The binder covers a broad face of a bacterial Tdi1 C-terminal domain-containing protein, a type VI secretion system immunity protein. That face includes the target's C-terminal strand, a nearby helix and a loop carrying a tryptophan.

Target sequence: MDLLVTVQKSWSWCGIQAAKIVAQNDFGNLIVLDDVGTYWRICPEDLYCEIIATNAEEMDELSNDEEFRTDWEMSTLIEIGQELYGKLPPEHCYCLKVPSIWGGAYSRDNIDTMTRAEVIAYSGDLAEQIKDLPDGANIKLTVTD

Starting minibinder, 63 residues: MKDYKVYNLEDGELPERLALYNSPAALDAKFTVDIIEKIEGKGVAVVDEDGNIVEFLAKLKKR

Binder residues 30–36 and 54–60 pair with either side of the target's strand, which runs through N138, K140 and T142. The binder's helix lies by target Y122, and binder F56 rests against target W102.

Every structure and outcome here comes from computation, with nothing measured at the bench. Each design makes substitutions in the parent sequence, the best binder so far, and only an improvement replaces that parent.

Basically, I36R pushes predicted binding sharply downward. The loop isoleucine lies against target N138, I139 and K140, while the arginine variant cannot be placed reliably. A positive charge beside K140 may be a poor trade for that packing.

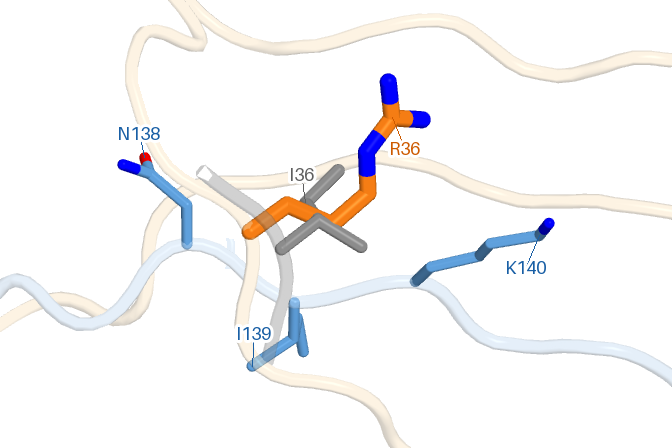
I36R beside target N138, I139 and K140, with the old side chain gray, the new one orange and target residues blue. Throughout, dashed lines are the polar contacts of just the one model drawn; a bond that most other predictions lack is treated as absent in the text.

Predicted binding after R17E, D34L and F56Y is weaker. In the parent, binder R17 grazes target K97 and D112, D34 pairs its backbone with target K140, and F56 nestles among target V98, W102 and L141. A hydroxyl may suit that greasy site poorly, but no dependable complex emerges and the substitutions cannot be separated.

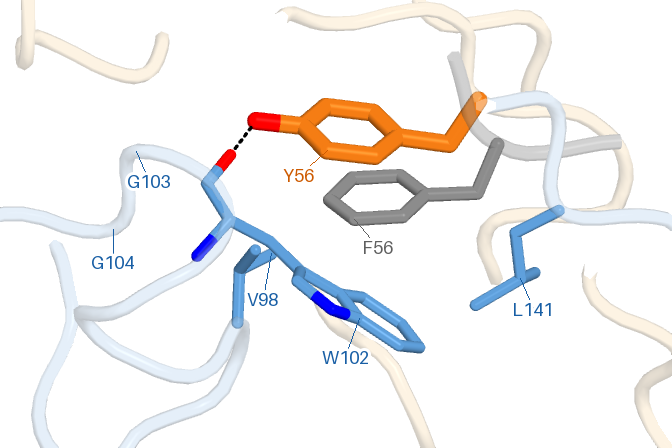
F56Y among target V98, W102 and L141.

The P24L variant brings a predicted affinity gain. Proline, in the binder's helix, has no lasting target contact, whereas leucine leans on the ring of target Y122, plausibly burying more nonpolar surface. Binder L20 also gains a backbone hydrogen bond to target K97, though some packing elsewhere is lost. P24L joins the parent sequence.

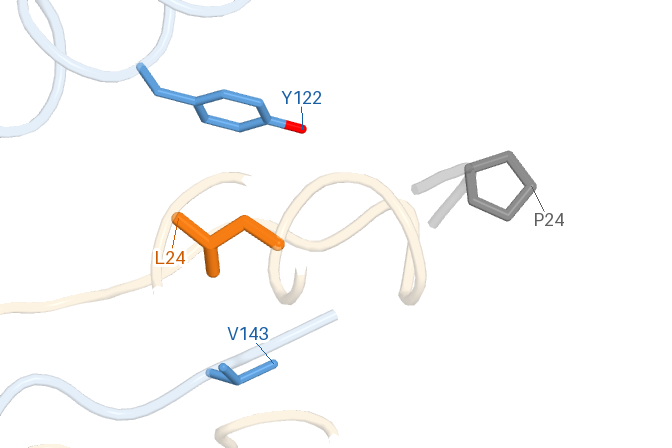
P24L near target Y122 and V143, with the old binder laid onto the new pose.

The predicted binding verdict on V47I is steady. Neither side chain at this strand position keeps contact with the target, so the extra carbon probably has little to offer.

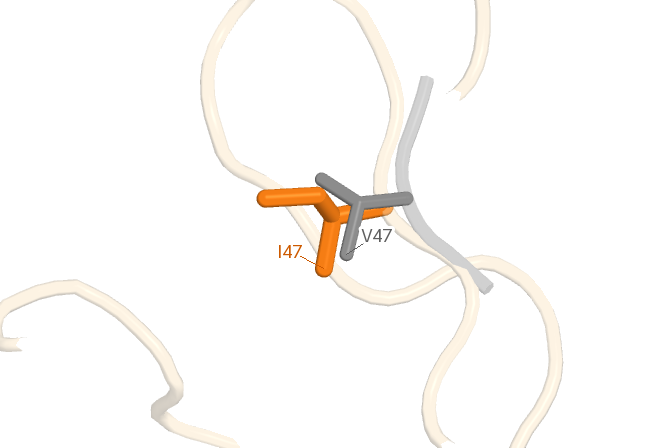
V47I, with no target residue close enough to draw.

Together, F31Y, V33M and I35L push expected binding far downward. The original strand residues pack along target L126, Q129, L133, I139 and L141, and the variant has no trustworthy placement. Reshaping several side chains at once may spoil a close fit.

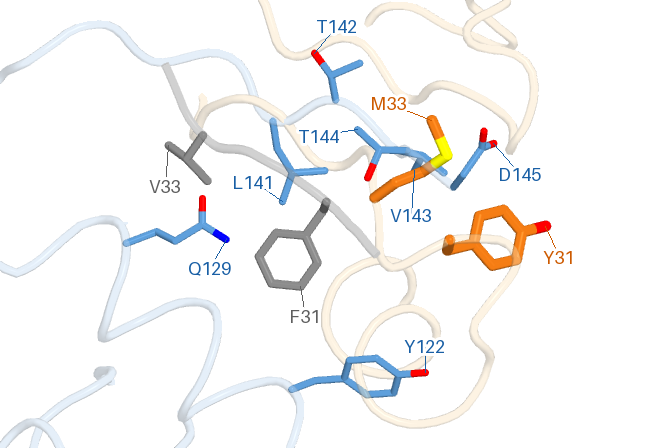
F31Y and V33M laid onto the earlier pose, near target Y122, Q129 and L141.

Modelled binding after K61S is about the same. Serine loses this loop lysine's packing against target I101 and G103 but keeps the backbone hydrogen bond to I101, which may be the more useful contact.

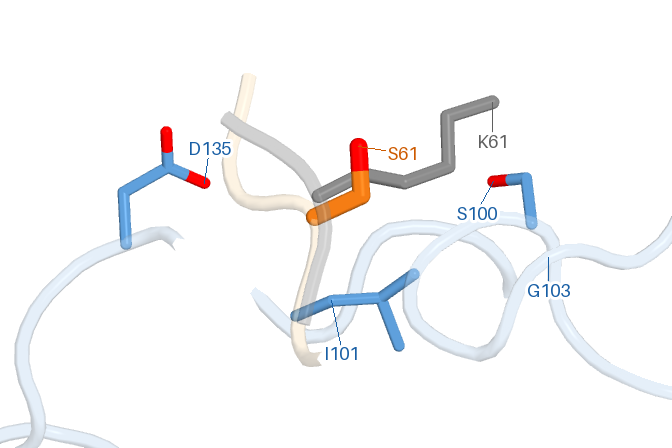
K61S beside target I101 and G103.

The F31M variant gives roughly equal predicted affinity. Methionine still touches target D125, L126 and L141, and trades packing on Q129 for Y122. A flexible hydrophobic side chain can apparently stand in for the ring, though the parent keeps F31.

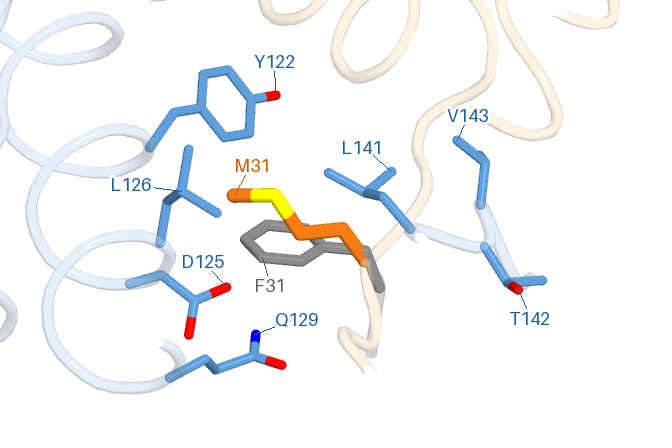
F31M among target Y122, D125, L126 and L141.

For A25K, the computed binding verdict is improved. Alanine, in the binder's helix, contacts only target Y122. Lysine keeps the backbone hydrogen bond there, reaches target M114 and forms a salt bridge with target E118. Its length and charge probably both help, and it is carried forward.

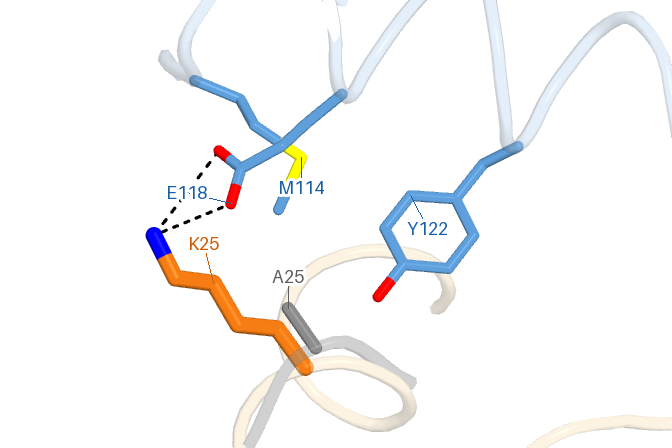
A25K with target M114, E118 and Y122.

Combining E16W, A19G and V33S drives predicted binding steeply down. In the parent, binder loop residues E16 and A19 contact target K97, and V33 packs against target Q129, I139 and L141. The variant yields no reliable complex. Serine could leave that largely hydrophobic site underfilled, but the loop changes may also contribute.

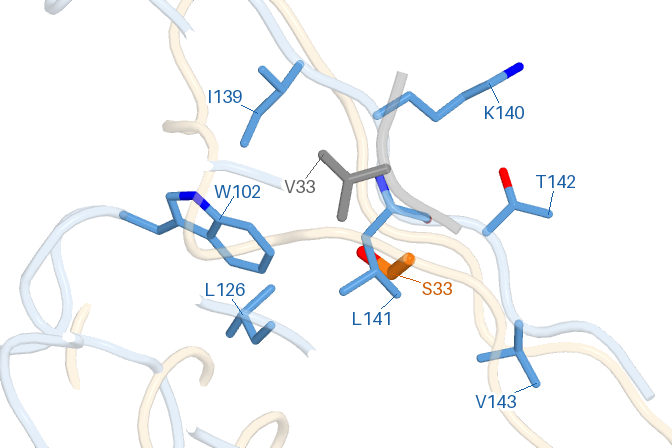
V33S laid onto the earlier pose, near target L126, I139 and L141.

Expected binding after L9W, T32F and I53K is much weaker, with no convincing bound structure. Binder L9 and I53 only brush target W102 and V143, respectively, and T32 pairs its backbone with target T142. These contacts do not explain so large a loss.

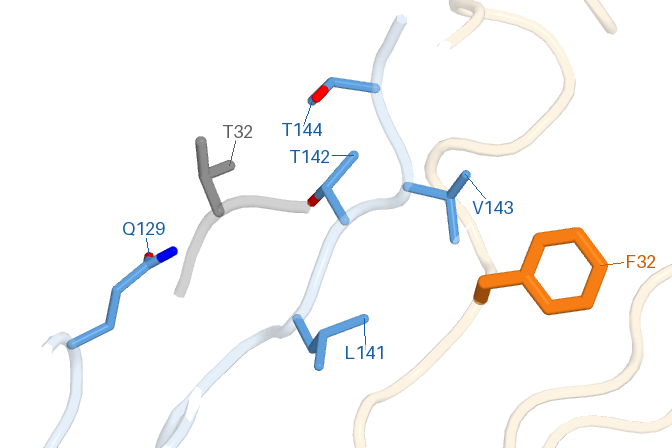
T32F laid onto the earlier pose, near target T142 and T144.

The design with E13K, L18I and A19S shows a gain in predicted affinity. Binder E13 has no stable partner, but K13 forms a salt bridge with target D109. S19 retains alanine's packing against target K97 and adds a hydrogen bond to target D112, while position 18 stays at the fringe. Binder G12 also gains backbone pairing with target A105. Complementing the aspartates is a plausible explanation, although no substitution is tested alone. All three loop changes enter the parent sequence.

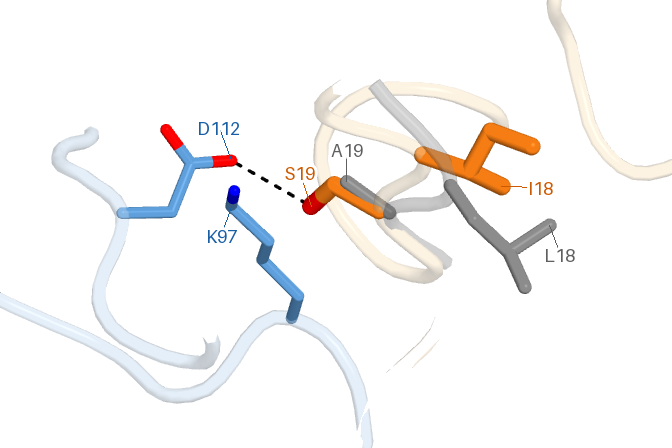
A19S and L18I near target K97 and D112.

The verdict on L57M is that predicted binding holds steady. Leucine and methionine both lie against target K140 from the binder's strand, and its hydrocarbon stem seems to accept either.

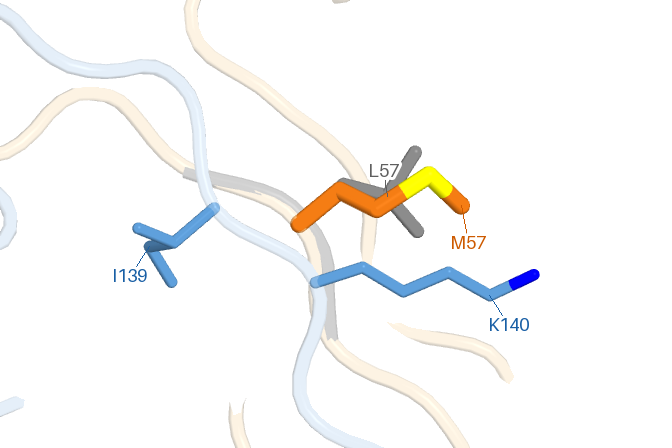
L57M beside target I139 and K140.

Basically, R63K moves computed binding nowhere. The binder's terminal arginine makes a salt bridge with target D135 and hydrogen bonds to the backbone of target I130 and L133. Lysine gives these up and touches target D46 instead. Contacts at a chain end may be worth less than they look, or new packing by binder L60 may compensate.

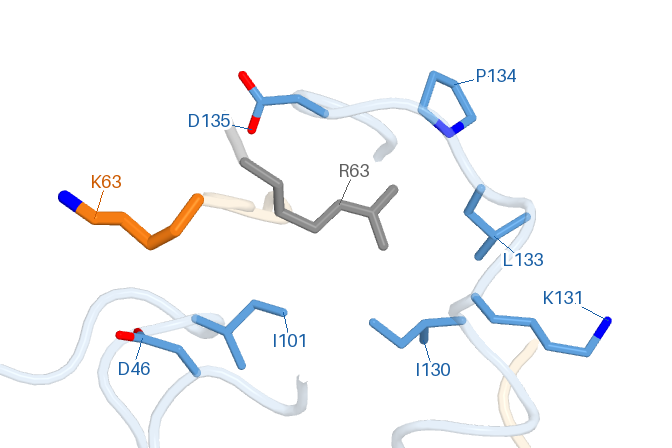
R63K with target D46, I130, L133 and D135.

Predicted binding after K25Q, F31R and K38Q is far weaker. Glutamine at binder position 25 reduces the salt bridge with target E118 to a hydrogen bond. R31 gains a salt bridge to target D125 but abandons phenylalanine's packing on target L141, T142 and V143. Position 38 hardly touches the target either way, so the other two changes are the likelier causes.

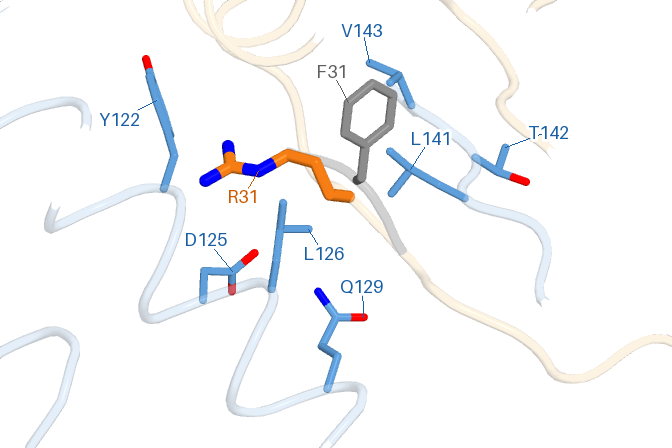
F31R among target Y122, D125, L141 and V143.

The T32Y variant comes out near parity in predicted affinity. Tyrosine loses threonine's hydrogen bond to target T144 but preserves backbone pairing with target T142. This suggests that an aromatic ring here is not enough to explain the earlier loss involving T32F.

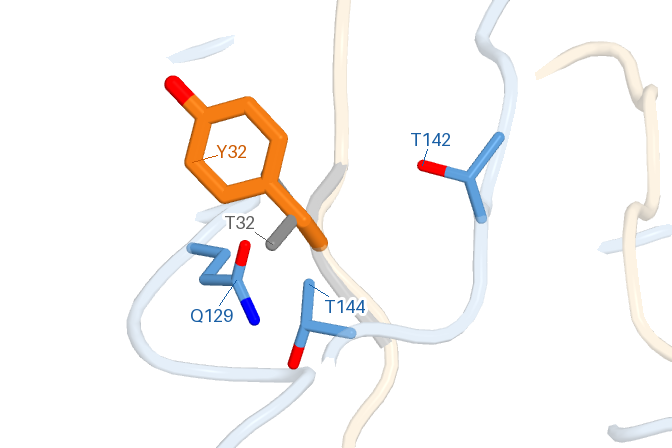
T32Y beside target T142 and T144.

For L20A, K25A and F56Y, the modelled binding verdict is much worse, and the complex cannot be predicted with confidence. The alanines remove the leucine that rests on target P99 and W102 and the lysine that pairs with target E118. K25A undoes an earlier gain, and F56Y again brings a hydroxyl to a hydrophobic site, but their shares of the loss are unknown.

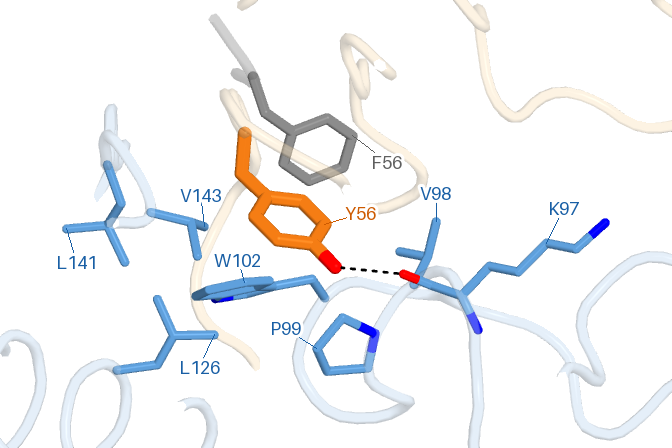
F56Y near target V98, P99, W102 and L141.

As a group, S19D, F31T and D34I push predicted binding a long way down. Binder D19 puts a negative charge beside target D112, where serine offered a hydrogen bond. T31 makes hydrogen bonds to target D125 and Q129 but no longer packs on T142 or V143, while I34 keeps the backbone pairing with target K140. Charge repulsion and lost packing are both reasonable suspects.

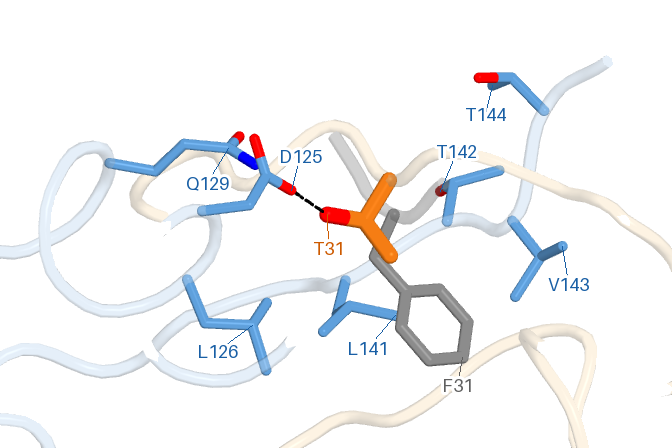
F31T among target D125, L126, Q129 and L141.

The best design overall carries E13K, L18I, A19S, P24L and A25K, and is predicted to bind far better than the start: MKDYKVYNLEDGKLPERISLYNSLKALDAKFTVDIIEKIEGKGVAVVDEDGNIVEFLAKLKKR

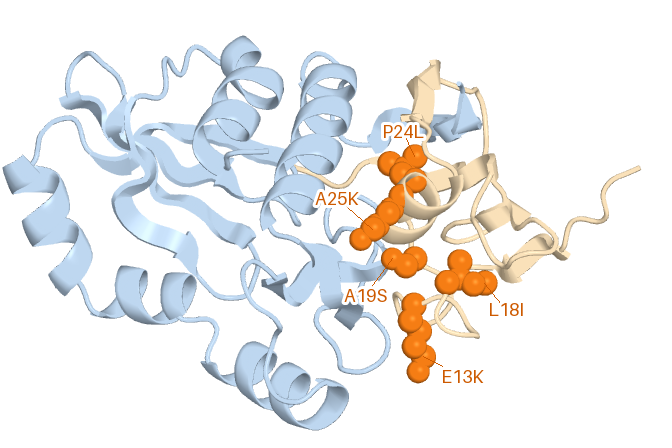
The final complex, with the target pale blue, the binder pale orange and side chains that differ from the start as orange spheres.

The predictions favor a binder that pairs with both edges of the target's C-terminal strand and surrounds it with hydrophobic side chains. On the binder, that means isoleucine at 36 and phenylalanine or methionine at 31. V33 and F56 look worth keeping, as does L20 in the helix, although they are changed only in combinations.

Beside that core, the predictions favor binder L24 against target Y122 and binder K25 reaching target E118. Binder K13 and S19 appear to suit target D109 and D112, with evidence only as a group with I18. Binder positions 32, 47, 57, 61 and 63 each tolerate the single substitution tried. The clearest thing to avoid is arginine at 36. Less certainly, the predictions also discourage an acid at 19, arginine or threonine at 31, and tyrosine at 56.